Interviewer: What is the target?

Designer: A PilZ domain-containing protein from an uncultured Oscillibacter species, possibly just one domain of it.

Interviewer: The starting binder is a nanobody, and both chains are numbered sequentially, without an antibody scheme.

Target: MQMKERRKHSRITVNERAWIYHFEESASPSNLEDCLIVDISESGACIQCATCHQEGQPIAFTCQEIMENGLRPVVGVVMWSRRHAEGCWRHGIQFLGLSTQMLRRIQDQVIRAAGKGPGPDGK

Starting binder: EVQLVESGGGLVQPGGSLRLSCAASGRTSSIRFAGWFRQAPGQEREFVALILFSTGRTDYSDSAKGRFTISRDNAKNTVYLQMNSLKPEDTGVYFCAALVKDRRPQVYWGQGTQVTVSS

Computed backbone of the complex, before any changes:
């Protein structure tokens, strides 16, 4: 009898845009760095950038869903950095100032914007 | 391993000034930056100011620029926020935060201090 292996839900890269900048520079369009949101959760976000940001670095973070909720760019801290691929870095960001409830709301909005619906279980 | 205690909040008239203090204790030698955030009732906590310990560089929110100054005293392990030309919209609980990095980054928060600006 063949047993079907149940796989845990794999992480899905959410290809939604985000923008970051360092606080030391003025908030002009030339200071913004385009990034991709890999995921966003209650604890923060994983973002993918061409630039490596050092652990402990404070950044300002925004995306369409943050702006749609009437929020200014959110301060985040780079908790980890790692090379993902050639010319490609991923960063774990902890947000300072967003509640868990707001992060869940933004997470749901980002997933919907990326065209990813609930799984087969109807969530 | 790091404790932050804010003080200096209070009631002040519009146009007045307050100086907030954030005293750090514990393993303070590894603090990399500190900042001030504020929260009005029913709103998300928002950024006010930060200071990088390595360079002394500072940054401010748009609403704070020109009115508020963040500074620190290394000998006292204390970070200050000088708030001038206060407005009613500055009312809220002001929180100090610090990023500590020995091997891994960790964020610590104080308990907050109330600032009320009313005529």

Where is the site?

Designer: It spans target strands carrying Phe23, Gly56, Pro58, Val75 and Val77, and loops carrying Glu24, Glu25, Glu55 and Leu96. Every structure and binding outcome here is computed, not measured. We compare each mutant with the baseline, the best design so far.

Interviewer: Would L99V make a stronger or a weaker candidate?

Designer: Stronger, the prediction says, so it becomes the baseline. In CDR3, valine meets the target's Gly56 and Val77 just as leucine did, while the binder's Phe33 gains contact with target Gln57 and Leu96. The shorter side chain may let its neighbors settle closer, although binder Glu44 loses its hydrogen bonds to target Ser99.

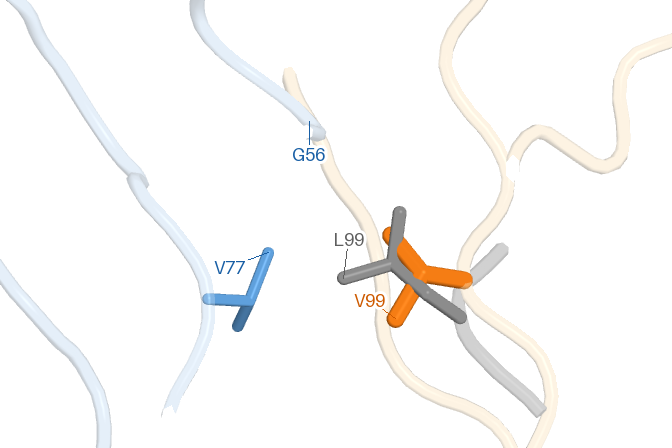
L99V beside target Gly56 and Val77, with the old side chain gray, the new one orange and target residues blue. Dashes in these pictures mark polar contacts in a single prediction; a bond that most other predictions lack is treated as absent in the text.

Interviewer: What would you expect from F33H?

Designer: Expect much weaker binding. In CDR1, phenylalanine lies against the target's Gln57, Pro58, Val77 and Leu96. Of those, histidine keeps only Pro58, while adding a hydrogen bond to the target's Gly56 backbone. That bond apparently cannot repay the lost hydrophobic contact.

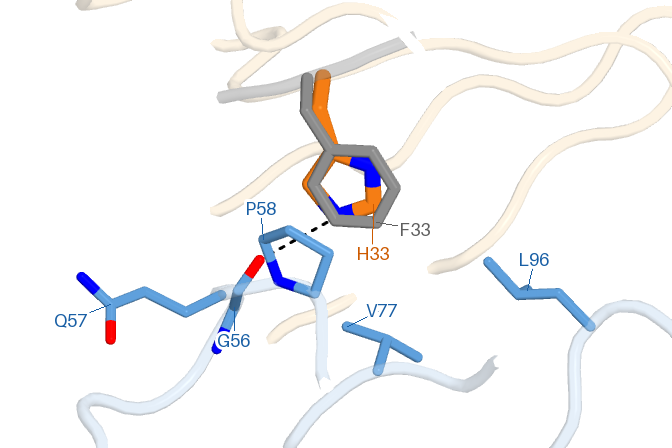
F33H with target Gly56, Gln57, Pro58, Val77 and Leu96.

Interviewer: Do F33N, R57H and V99L together help or hurt?

Designer: They hurt badly in the prediction, which finds no reliable bound arrangement. They remove the ring at binder position 33, reverse the valine mutation, and replace a CDR2 arginine that contacts target Glu24 and Glu25. The blame cannot be divided.

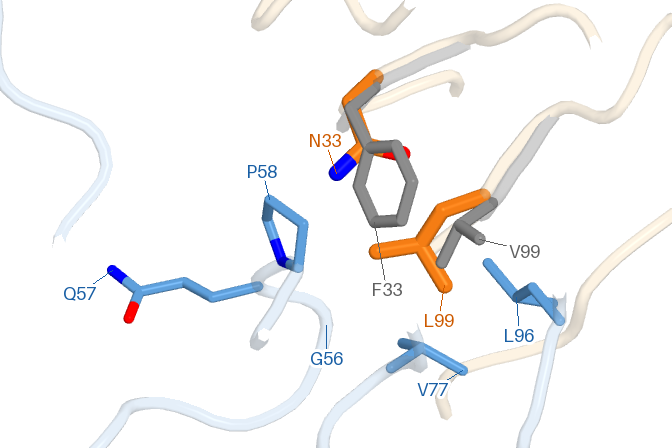
F33N and V99L laid onto the baseline's pose, with target Gly56, Gln57, Pro58, Val77 and Leu96.

Interviewer: Does combining L50T, K101Y and P105K strengthen binding?

Designer: No, predicted binding gets far weaker, and the binder's placement is uncertain. In the baseline, CDR2's Leu50 touches target Phe23 and Pro58, while CDR3's Lys101 and Pro105 both meet target Glu55. Losing hydrophobic bulk or proline's rigidity could matter, but neither is isolated.

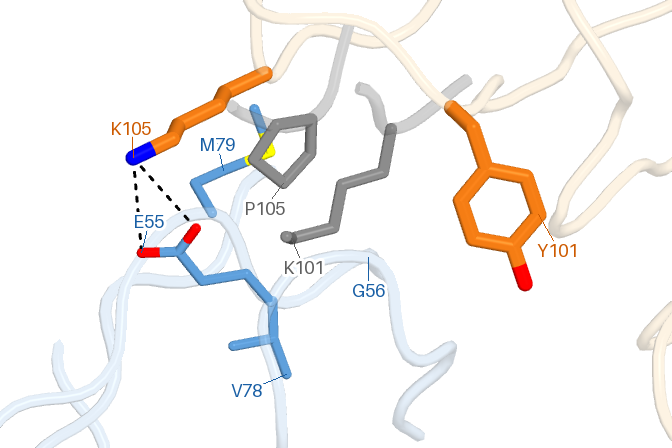
P105K and K101Y with target Glu55, Gly56, Val78 and Met79.

Interviewer: Which binds more tightly, L52F or the baseline?

Designer: The baseline is predicted to. This CDR2 leucine touches the target's Pro58, and phenylalanine reaches its Phe23 as well. The contacts don't explain the decline.

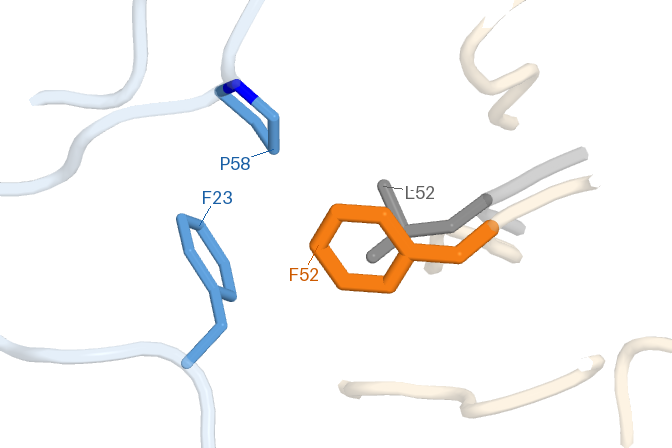
L52F with target Phe23 and Pro58.

Interviewer: Would T58P, V99N and R104Y disrupt binding?

Designer: Yes, severely, according to the prediction. The binder's Asn99 loses target Val77 and only grazes Gly56, while its positions 58 and 104 have little contact before or after. A polar amide plausibly suits that nonpolar spot poorly, though the proline could also distort CDR2.

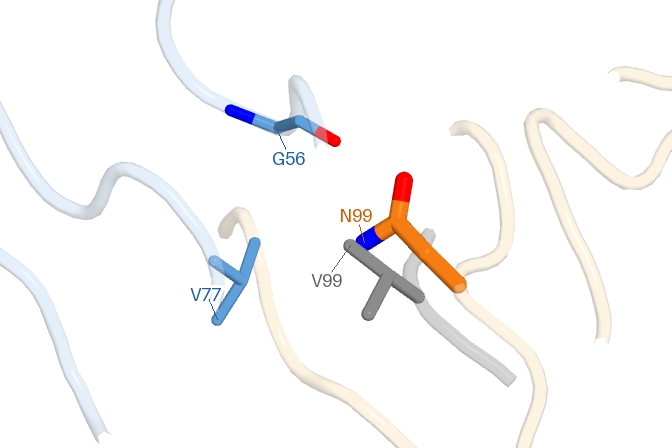
V99N with target Gly56 and Val77.

Interviewer: Would F33W, L52F and V100S make a stronger or a weaker candidate?

Designer: Stronger, by prediction, and all three carry forward. The binder's Trp33 keeps target Pro58, Val77 and Leu96 and adds a hydrogen bond to the Gly56 backbone, since tryptophan offers both a broad ring and a donor. Binder Phe52 now spans target Phe23, Glu24, Glu25 and Pro58, and CDR3's Ser100 brushes target Gly56. L52F alone was unfavorable, so its effect may depend on its neighbors, or the other mutations may outweigh it.

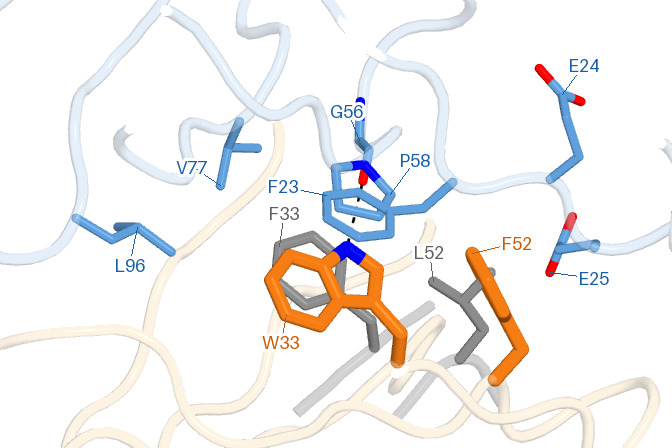
F33W and L52F with target Phe23, Glu24, Glu25, Gly56, Pro58, Val77 and Leu96.

Interviewer: What would you expect from V99L on this baseline?

Designer: Expect weaker binding. Either side chain meets the target's Gly56 and Val77, but with leucine, binder Arg32 loses target Gln54 and Gly56. Valine is now favored in two backgrounds, suggesting limited room.

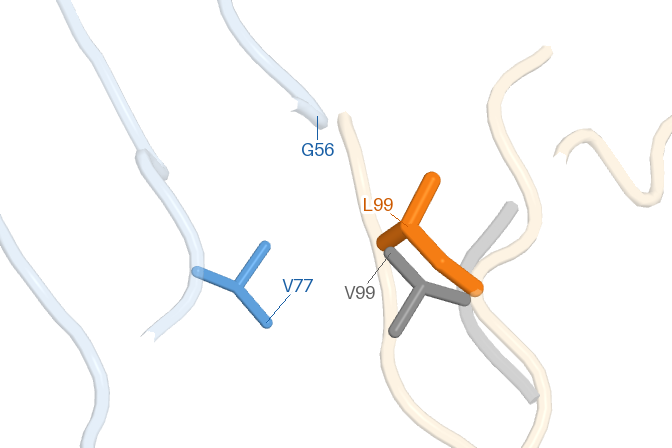
V99L with target Gly56 and Val77.

Interviewer: Does W33Y help or hurt?

Designer: It is predicted to hurt greatly. Tyrosine retains the target's Pro58 and the hydrogen bond to Gly56, but loses Val77 and Leu96, as histidine did. Covering that hydrophobic pair seems to matter more than simply being aromatic.

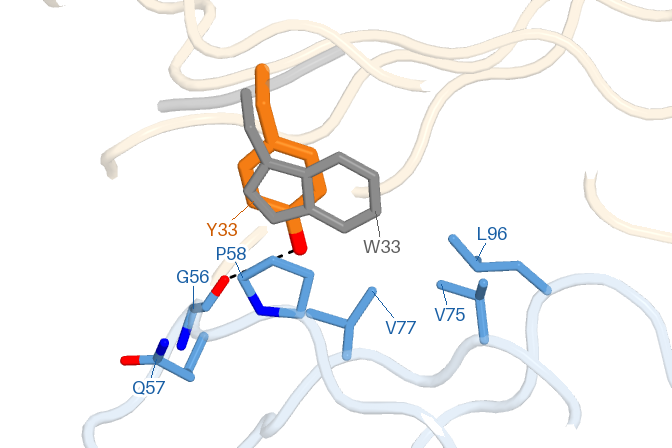
W33Y with target Gly56, Gln57, Pro58, Val75, Val77 and Leu96.

Interviewer: Does S100D strengthen binding?

Designer: No, predicted binding stays about the same, so serine remains. It only skims the target's Gly56, and aspartate makes no lasting contact. This position seems peripheral enough to tolerate a charge.

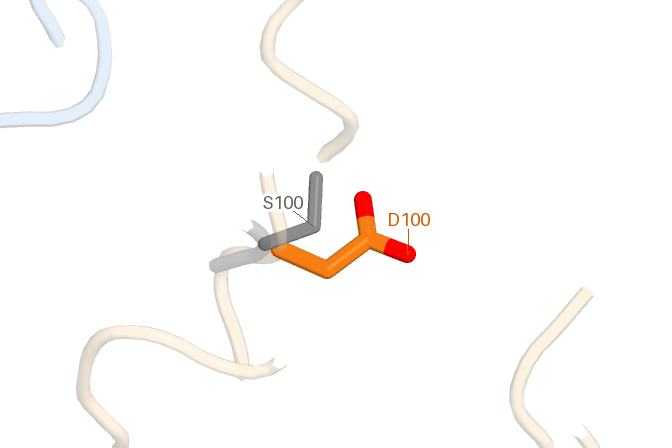
S100D, with no target residue close enough to be drawn.

Interviewer: Which binds more tightly, the baseline or a mutant with R32K, W33F and L50I?

Designer: The baseline, in the prediction. In CDR1, lysine loses arginine's hydrogen bond to target Gln54, and phenylalanine keeps the hydrophobic contacts but cannot hydrogen-bond to target Gly56. Binder Ile50 has the same partners as leucine. The lost bonds may contribute, but no single mutation is isolated.

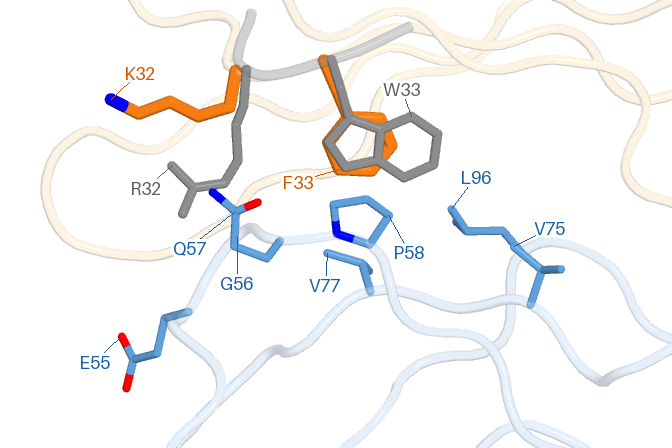
W33F and R32K with target Glu55, Gly56, Gln57, Pro58, Val75, Val77 and Leu96.

Interviewer: Would R57F disrupt binding?

Designer: Yes, a large loss is predicted. Arginine lies along the target's Glu25 and Ala27, whereas phenylalanine shifts to Glu24 and Ser26. Binder Thr55 also loses its hydrogen bond to the target's Glu25 backbone. This acidic loop probably prefers a flexible, positive side chain to a hydrophobic ring.

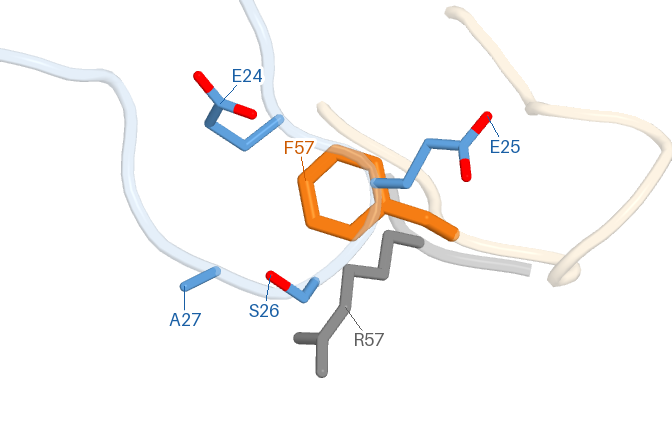
R57F with target Glu24, Glu25, Ser26 and Ala27.

Interviewer: Would R32A, S100G and V107R make a stronger or a weaker candidate?

Designer: Far weaker, the prediction suggests, with no dependable docking position. Alanine removes the side chain that reached target Gln54, glycine may loosen CDR3, and arginine puts a charge where binder Val107 met target Leu96. Any of these could contribute.

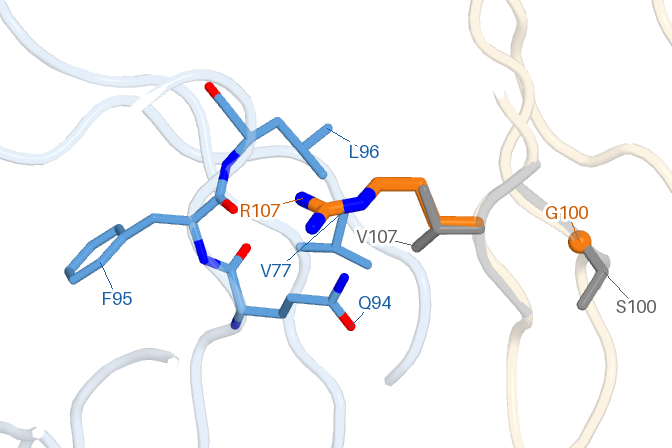
V107R and S100G laid onto the baseline's pose, with target Val77, Gln94, Phe95 and Leu96.

Interviewer: What would you expect from L50S?

Designer: Expect much weaker binding. Leucine bridges the target's Phe23 and Pro58, while serine hardly reaches Phe23. Binder Trp33 also loses its hydrogen bond to target Gly56. A small polar residue probably leaves this hydrophobic space unfilled.

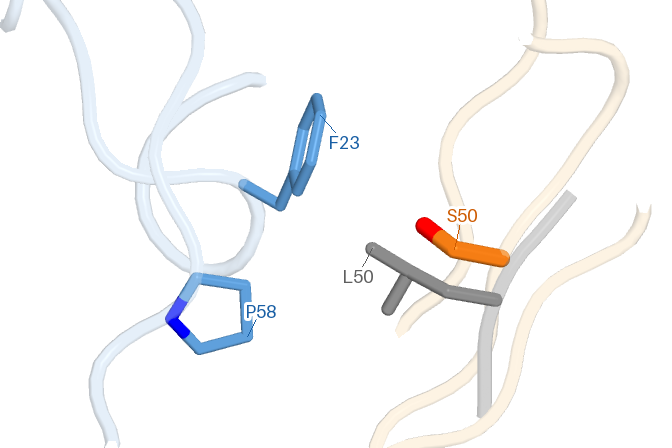
L50S with target Phe23 and Pro58.

Interviewer: Does S54T help or hurt?

Designer: Neither, by prediction, so the baseline stays. This CDR2 serine hydrogen-bonds to the target's Glu25, while threonine makes no consistent contact. The bond seems dispensable, perhaps because water can replace it.

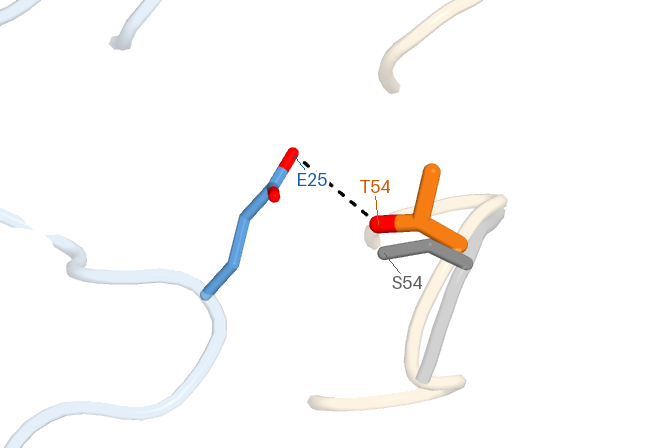
S54T with target Glu25.

Interviewer: Does D102G strengthen binding?

Designer: Yes, it is predicted to, and it joins the baseline. This CDR3 aspartate has no stable target contact, and glycine only brushes target Glu55. Removing a negative charge near that glutamate, or freeing the loop to bend, might explain the gain. Binder Arg32 loses its hydrogen bond to target Gln54, so that bond appears unnecessary.

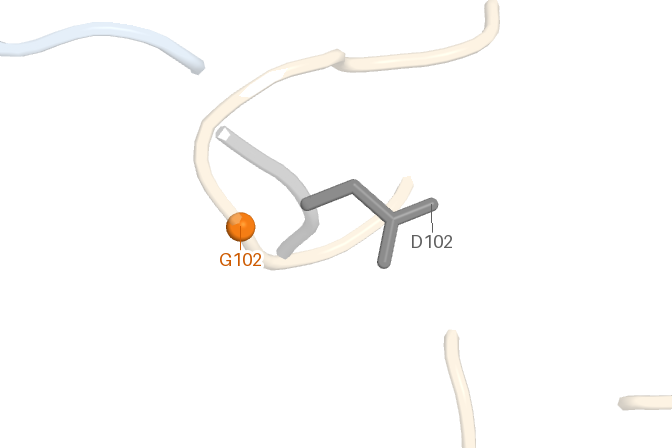
D102G, with no target residue close enough to be drawn.

Interviewer: Which binds more tightly, the baseline or a mutant with G102D, R103P and P105T?

Designer: The baseline is predicted to. Binder Thr105 keeps proline's contacts with target Gly56 and Met79 and adds hydrogen bonds to Glu55. However, the aspartate returns, proline replaces an arginine near that glutamate, and binder Arg32 loses a salt bridge to target Glu25. Less favorable charge or loop shape may outweigh the new bonds.

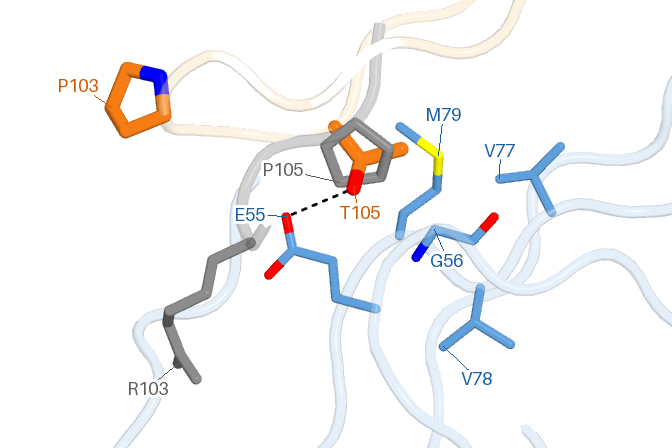
P105T and R103P with target Glu55, Gly56, Val77, Val78 and Met79.

Interviewer: Would D59M disrupt binding?

Designer: Yes, the predicted loss is large. Both side chains at this CDR2 position touch the target's Phe23, so the local contacts don't explain it. Farther away, the binder's framework Arg45 loses its backbone hydrogen bond to target Gly97, hinting at a shifted fit.

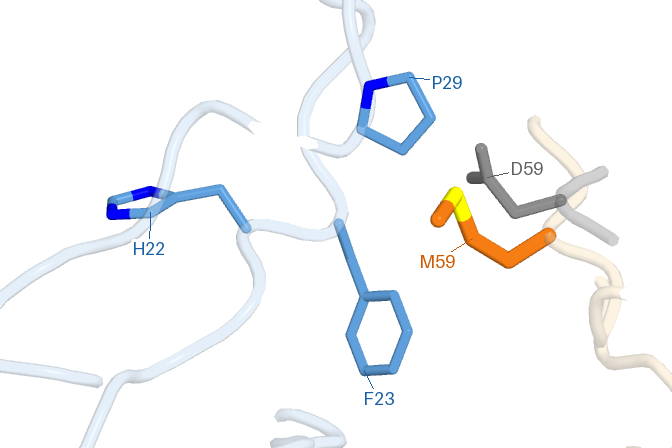
D59M with target His22, Phe23 and Pro29.

Interviewer: Which design is best overall?

Designer: The one carrying F33W, L52F, L99V, V100S and D102G. It is predicted to bind far better than the start, with a confidently modelled interface.

Final binder: EVQLVESGGGLVQPGGSLRLSCAASGRTSSIRWAGWFRQAPGQEREFVALIFFSTGRTDYSDSAKGRFTISRDNAKNTVYLQMNSLKPEDTGVYFCAAVSKGRRPQVYWGQGTQVTVSS

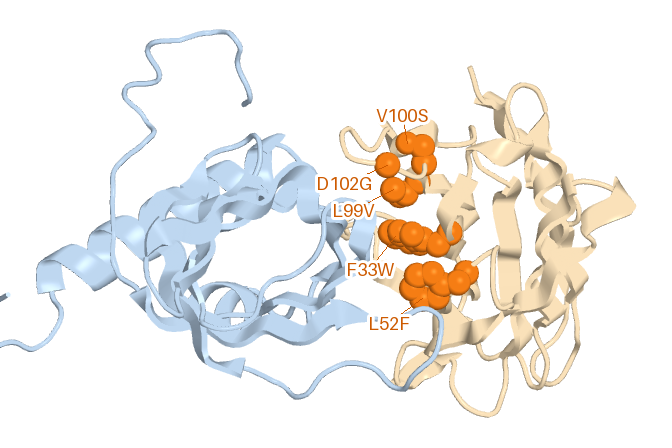
The final complex, with the target pale blue, the binder pale orange and side chains that differ from the start as orange spheres.

Interviewer: What does this target want from a binder?

Designer: The predictions favor hydrophobic coverage at the center. That means binder Trp33 over target Pro58, Val77 and Leu96, with a hydrogen bond to Gly56, compact binder Val99 against target Val77, and binder Leu50 across target Phe23 and Pro58. Binder Phe52 is supported only in combination. The binder's framework contributes too, though it was never varied: Phe37, Phe47 and Trp109 cover target Val75 and Leu96, while Glu44 and Arg45 hydrogen-bond to target Ser99 and Gly97.

Around that center, the predictions favor arginine at binder position 57 by the acidic loop, aspartate at 59 and glycine at 102, while 54 and 100 tolerate the changes tried. They disfavor histidine or tyrosine at 33, leucine at 99, serine at 50, and gaining a hydrogen bond at the cost of hydrophobic contact.